User: The target is a DUF4258 domain-containing protein from Algoriphagus.

Target sequence: MNQKAFEKIRKIAFNALEPVDRESLTESWEDAVVKESENQFLVTFKTFEDLIKGPLTVLIDKKTKEVLMIQPRG

Starting antibody Fv, numbered sequentially along each chain: VH: EVQLVESGGGLVQPGGSLRLSCAASGFTLSKYYMHWVRQAPGKGLEWVAYISSSGRTTSYADSVKGRFTISADTSKNTAYLQMNSLRAEDTAVYYCAREDARYYNALDYWGQGTLVTVSS VL: DIQMTQSPSSLSASVGDRVTITCRASQSVNNNLAWYQQKPGKAPKLLIYSASRLYSGVPSRFSGSRSGTDFTLTISSLQPEDFATYYCQQSFDLEYTFGQGTKVEIK

Here is the predicted structure of the unmutated complex.
């Protein structure tokens, strides 16, 4: 496992967040959970709104590192 | 009212060391990323380093890795750049700058700069 | 690292001209791109953040746009006070990189 690669992925995801979402984080972006799928990274941040809105998750393309979307929260 | 004041620049011989300071006022240093950016005489801007608001993450340009260390002292509201093993190509005006999350990681406030001259 | 290639390196234009400066990233940087203005002997000042958003207090003649990895700063009607060097900067991940700069001279 490449710890440095996940650090970059967490930073990319954090950098994609709108300011209001950045302010809602209850932990540092350095603690975000990274999950891999075949083609994507899923980066999940803890927020004080999680119980009402669900988790804050950013999807990143594995090859290009482009942010594909911030998952809608419901 | 946000101000950043760099100090500690001067003349130093190759292989020498120097510590730059960036005194912040008008905001709490621990809430922002702090950067060092340098500009060699007549040249463009070169990003040097940042320290995250938590202090947990530092990042460096390849040209300075292993020689420079960024740090912050929140009790003094001051950021630092420790420069070791200095080379002639490190000669530059060194700016400190604040990264603001409201502006998507842009550097919204800059100091006036401090000149570092590395000359034999 | 991510390279930012800025063009042109310099240009001359008259007051009132439309000026366009481009910056190309060597890979996707999403919208994490800012533009700065620097006058001789002064620190840079932020103009545009998030590729296209105007920083507070910056005149509306400045605008930014993105097409893929190509970013553009436009000055719609050049003024005498716009004589300066302009830099783009990416802030995509852990390392930030500036373009080499574009010097704008008034004819």

Reply: The structures and binding effects described here may be plausible, but all are computed rather than measured.

User: What does heavy-chain E99→F do?

Reply: The mutant heavily underperforms the starting design in silico. E99, in CDR-H3, makes no lasting target contact, yet phenylalanine leaves the complex without a reliable model. Lost contacts cannot explain this; the bulky ring may disturb the loop.

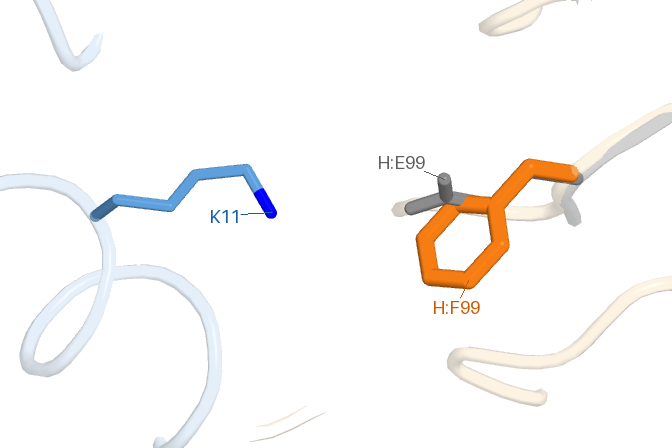
Heavy-chain E99→F near target K11, overlaid on the earlier pose, with the old side chain gray, the new one orange and target residues blue. Dashes in these pictures mark polar contacts in a single prediction; a bond that most other predictions lack is treated as absent in the text.

User: What about heavy-chain S54→T?

Reply: Predicted affinity is essentially unchanged. Serine and threonine both offer a hydroxyl, and either hydrogen-bonds from CDR-H2 to target E30. The parent, the best design so far, keeps serine.

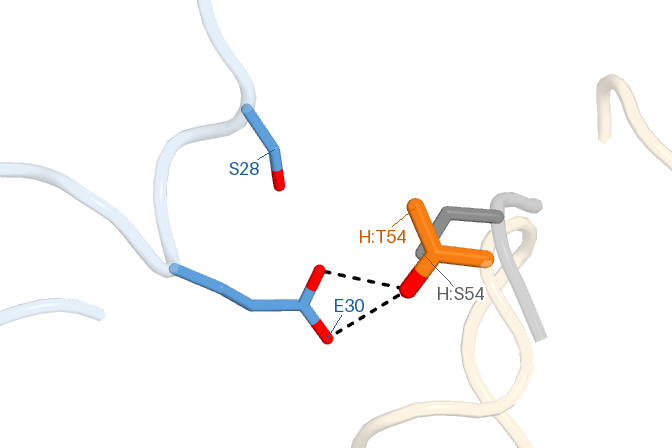
Heavy-chain S54→T with target S28 and E30.

User: And light-chain F92→L?

Reply: This mutant is predicted to bind far more tightly and becomes the parent. In CDR-L3, phenylalanine rests against target I12 and K65. Leucine gives up K65 but keeps I12 and the backbone hydrogen bond to target N15. Light-chain N30 now reaches the target's K65 backbone and E66, suggesting that the smaller hydrophobic side chain lets neighboring residues settle closer.

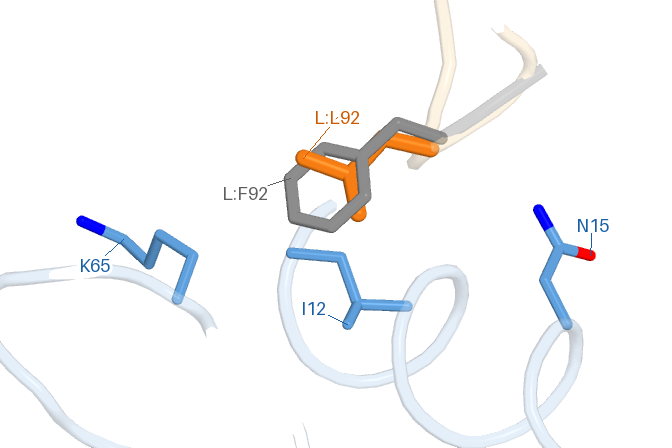
Light-chain F92→L with target I12, N15 and K65.

User: How does heavy-chain N105→R with light-chain N30→Q/S91→K fare?

Reply: Predicted affinity decreases sharply. In the parent, heavy-chain N105 hydrogen-bonds to target N15 and R22, light-chain S91 bonds to N15 through its backbone, and light-chain N30 holds the target backbone at K65 and V67. The mutant has no trustworthy pose. Long, positive side chains may crowd the area around N15, but no replacement can be singled out.

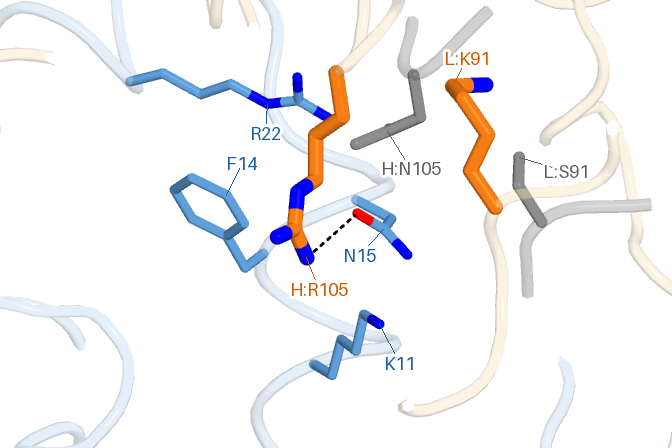
Heavy-chain N105→R and light-chain S91→K with target K11, F14, N15 and R22.

User: What happens with light-chain Q27→E/N30→M?

Reply: The pair is computed to be strongly unfavorable, and its placement on the target is uncertain. In CDR-L1, Q27 only grazes target K65, whereas N30 bonds to the target backbone. Methionine lacks the amide for those bonds, a possible cause, though Q27→E may also contribute.

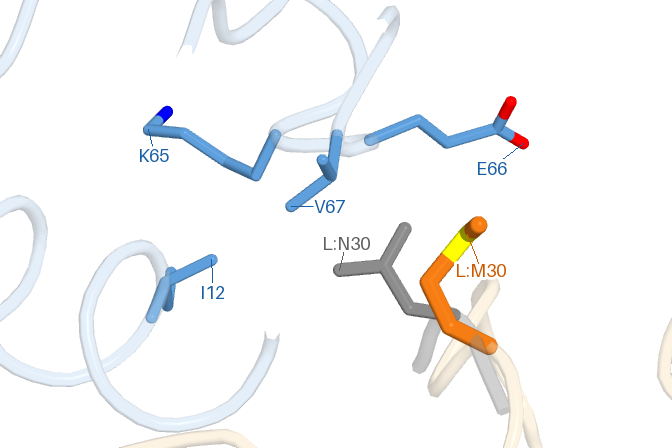
Light-chain N30→M with target I12, K65, E66 and V67.

User: And heavy-chain S52→Y together with light-chain L94→P?

Reply: The mutant is predicted to bind much more weakly. Light-chain L94 lies against target E7, K8 and K11, while proline manages only a backbone hydrogen bond to K8. Heavy-chain S52 brushes target E30, and tyrosine finds no stable partner. Light-chain contacts with target K65 and E66 also disappear. Losing the leucine's packing plausibly matters, but the replacements are not separated.

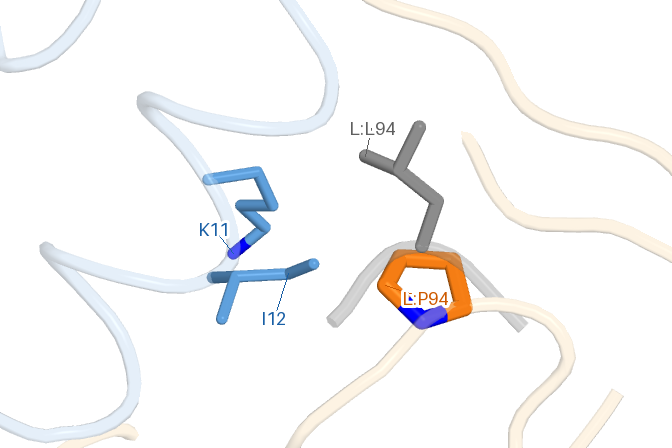
Light-chain L94→P with target K11 and I12, the old binder overlaid on the new pose.

User: What does heavy-chain A101→Q change?

Reply: Predicted affinity increases, and the replacement is carried forward. Alanine sits at the fringe of target P19 and R22. The longer, polar glutamine extends from CDR-H3 to lie against target F14 and hydrogen-bond to R22, which may contribute to the gain.

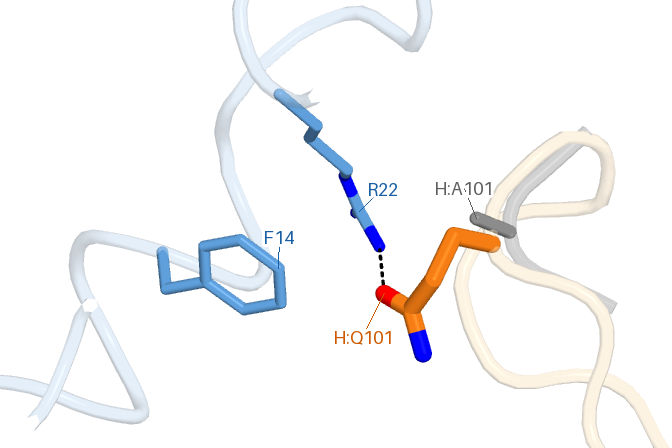
Heavy-chain A101→Q with target F14 and R22.

User: How about heavy-chain R102→N with light-chain L92→Y?

Reply: It underperforms the parent in silico. Heavy-chain position 102 only skims the target near P19 with either residue. Light-chain Y92 keeps target I12 and N15 and adds bonds to the K65 and V67 backbone, but light-chain S28 loses its hydrogen bond to target E66 and light-chain N30 its packing there. As with phenylalanine, a ring at 92 may displace its neighbors, although R102→N could share responsibility.

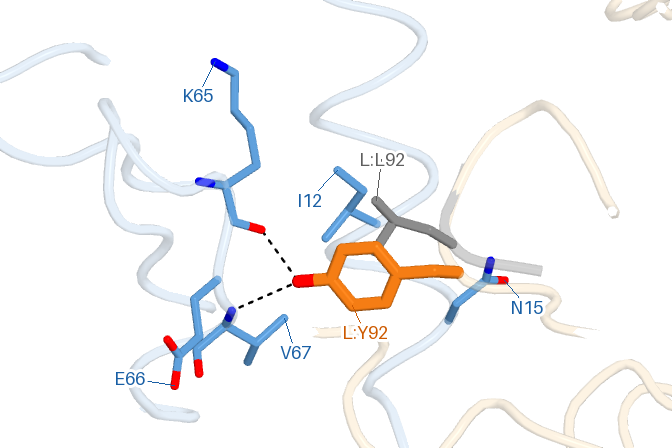
Light-chain L92→Y with target I12, N15, K65, E66 and V67.

User: What about heavy-chain N105→G?

Reply: The replacement is computed to be highly unfavorable. Asparagine nestles against target N15 and hydrogen-bonds to it, while glycine makes no consistent contact. Heavy-chain Q101 also trades its side-chain bond to target R22 for a backbone one. In this parent, nothing seems to make up for the missing amide.

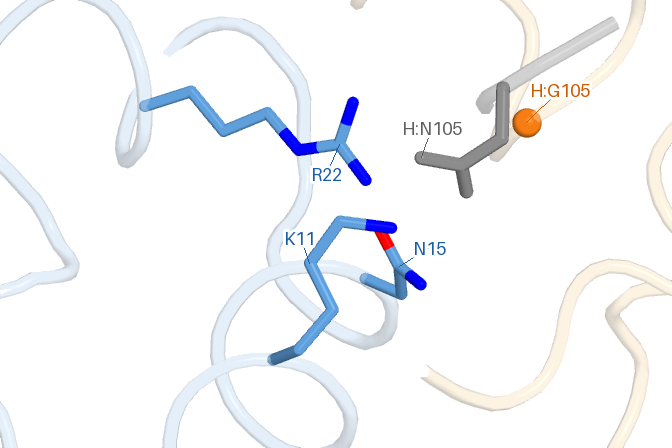
Heavy-chain N105→G with target K11, N15 and R22.

User: And heavy-chain Q101→S?

Reply: The mutant performs about like the parent in silico, so glutamine stays. Serine gives up the contact with target F14 and the bond to R22, only brushing P19 and R22. Those glutamine contacts therefore look dispensable and do not fully explain its advantage over alanine.

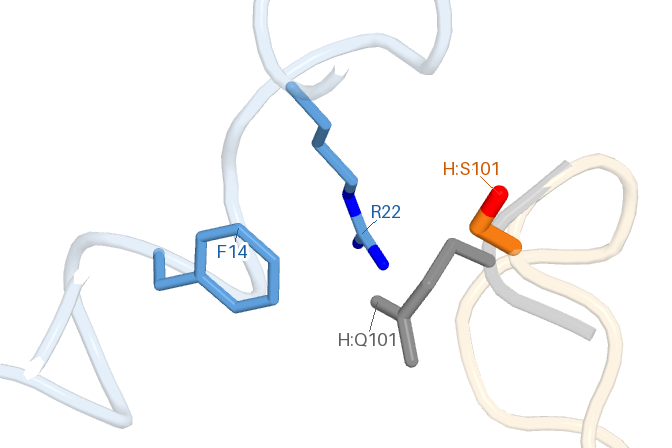
Heavy-chain Q101→S with target F14 and R22.

User: What comes of heavy-chain Y104→M with light-chain S28→T/N32→F?

Reply: Predicted affinity decreases steeply, and no dependable complex emerges. In the parent, heavy-chain Y104 covers target E18 and P19, light-chain S28 hydrogen-bonds to target E66, and light-chain N32 sits just beside target N15. Removing one ring or squeezing another in near N15 could be responsible, but the effects cannot be untangled.

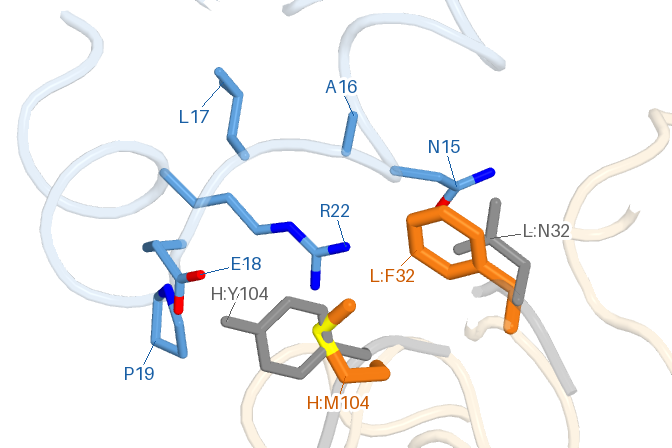
Heavy-chain Y104→M and light-chain N32→F with the target stretch from N15 to P19, and R22.

User: How does light-chain D93→Y do?

Reply: It is predicted to bind more weakly. Aspartate lies against target K8 and I12. Tyrosine leaves K8 for target E66 and V67, bonding to the V67 backbone, while light-chain S28 and N30 lose contacts with E66. The ring apparently competes with CDR-L1, and it also removes a negative charge beside a lysine.

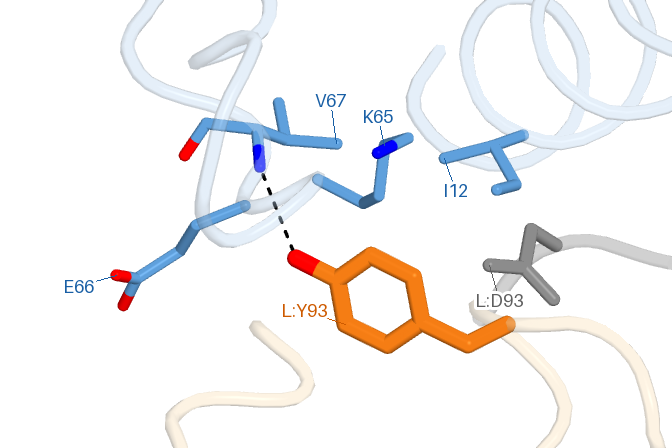
Light-chain D93→Y with target I12, K65, E66 and V67, the old binder overlaid on the new pose.

User: What about heavy-chain Y33→E/S53→A with light-chain Y55→Q?

Reply: The mutant outperforms the parent in silico and takes its place. In CDR-H1, Y33 leans on target K11 and hydrogen-bonds to target W29. Glutamate keeps that bond and forms a salt bridge with K11. The other replaced positions have no persistent target contact before or after, though light-chain R53 gains a salt bridge to target E18. Charge pairing with K11 is a likely contributor, but it is not tested alone.

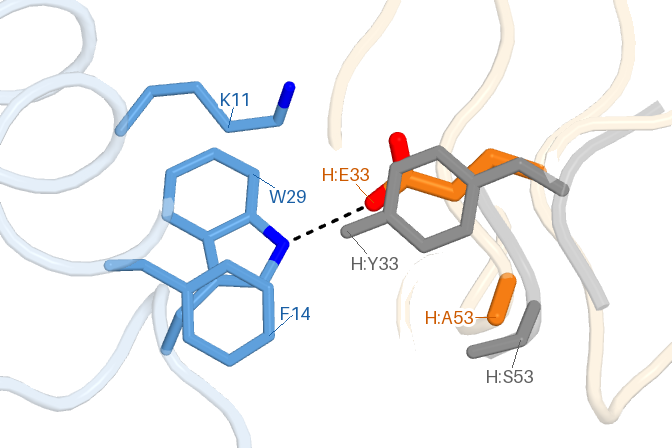
Heavy-chain Y33→E/S53→A with target K11, F14 and W29.

User: And light-chain E95→I?

Reply: Predicted affinity hardly moves, and the parent keeps glutamate. Its salt bridge to target K8 gives way to a glancing contact, and light-chain Y96 loses its bond to target K11. These interactions seem to add little on balance.

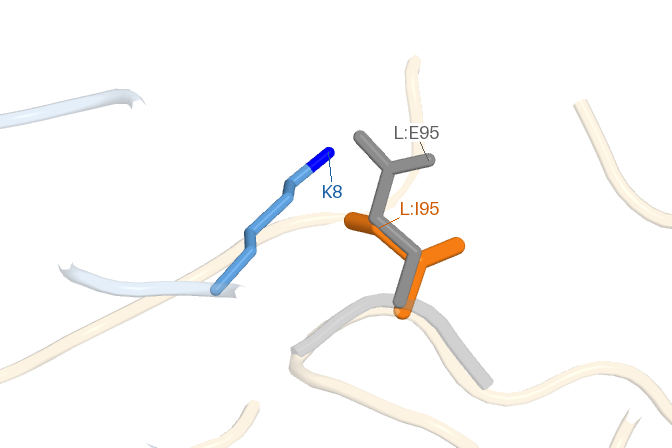
Light-chain E95→I with target K8.

User: What does heavy-chain N105→F with light-chain D93→L/L94→V do?

Reply: The combination is computed to be very unfavorable, with no credible pose. Phenylalanine cannot reproduce the bonds from heavy-chain N105 to target N15 and R22. Leucine removes the charge beside target K8, and valine shortens a side chain that spans target E7, K8, K11 and W29. Any of these could contribute.

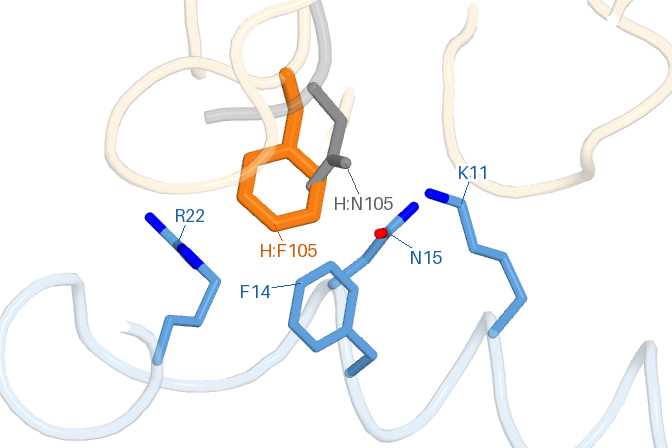
Heavy-chain N105→F with target K11, F14, N15 and R22.

User: And heavy-chain N105→G with light-chain N32→G?

Reply: Predicted affinity increases, and both replacements are kept. Heavy-chain N105 gives up its bonds to target N15 and R22, light-chain N32 loses a faint contact with N15, and neither glycine engages the target. Instead, the heavy-chain R102 backbone bonds to target R22, and heavy-chain R56 to target S28. The paired glycines may let CDR-H3 settle differently around N15. N105→G alone is strongly unfavorable in an earlier parent, so its effect appears to depend on light-chain N32→G, the intervening replacements, or both.

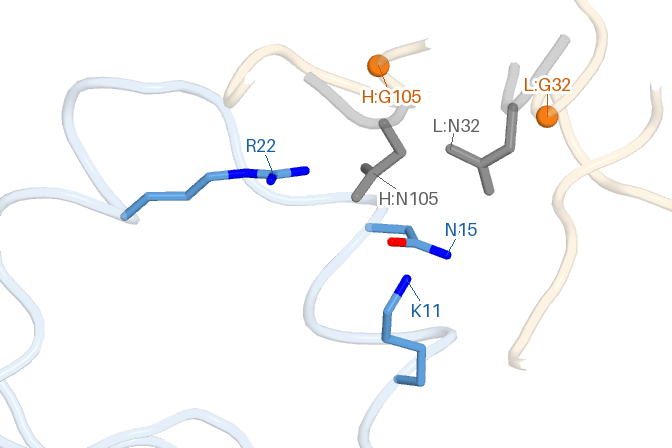
Heavy-chain N105→G and light-chain N32→G with target K11, N15 and R22.

User: Which design is best overall?

Reply: That last mutant, which is predicted to bind far more tightly than the starting design and has a confidently modelled interface. It carries heavy-chain Y33→E/S53→A/A101→Q/N105→G and light-chain N32→G/Y55→Q/F92→L.

Final sequence: VH: EVQLVESGGGLVQPGGSLRLSCAASGFTLSKYEMHWVRQAPGKGLEWVAYISASGRTTSYADSVKGRFTISADTSKNTAYLQMNSLRAEDTAVYYCAREDQRYYGALDYWGQGTLVTVSS VL: DIQMTQSPSSLSASVGDRVTITCRASQSVNNGLAWYQQKPGKAPKLLIYSASRLQSGVPSRFSGSRSGTDFTLTISSLQPEDFATYYCQQSLDLEYTFGQGTKVEIK

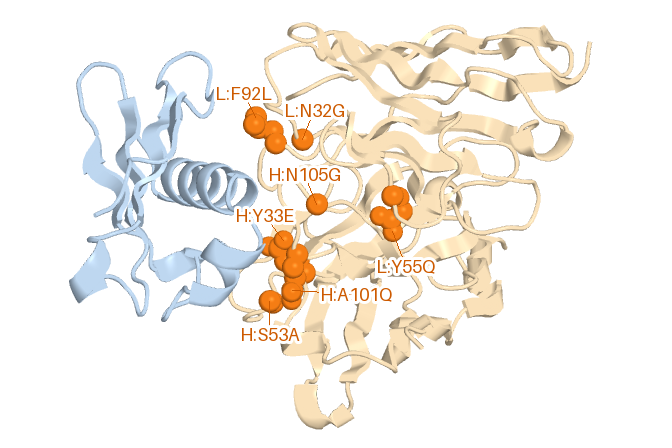
The final complex, with the target pale blue, the binder pale orange and side chains that differ from the start as orange spheres.

User: What does this target want from a binder?

Reply: Along the target helix bearing E7, K8, K11 and I12, the predictions favor medium-sized hydrophobic side chains beside acidic ones: light-chain L92 on I12, light-chain L94 across E7, K8 and K11, light-chain D93 near K8, and heavy-chain E33 paired with K11. Target N15 is held by the backbones of light-chain S91 and L92 and heavy-chain Y104, with glycine favored at heavy-chain 105 when light-chain 32 is also glycine.

Target E30 takes hydroxyls from heavy-chain 52, 54 and 57, and target D31 pairs with heavy-chain R56. The target's K65 to V67 loop suits small polar residues, light-chain S28 and N30. Heavy-chain 101 accepts glutamine or serine, and light-chain 95 tolerates losing its charge.

The predictions argue against aromatic rings at light-chain 92 and 93 or heavy-chain 99. Less certainly, since these come only in combinations, they disfavor bulky residues around target N15 and replacing light-chain N30 or L94. Extra contacts are not enough when they cost a neighbor its own.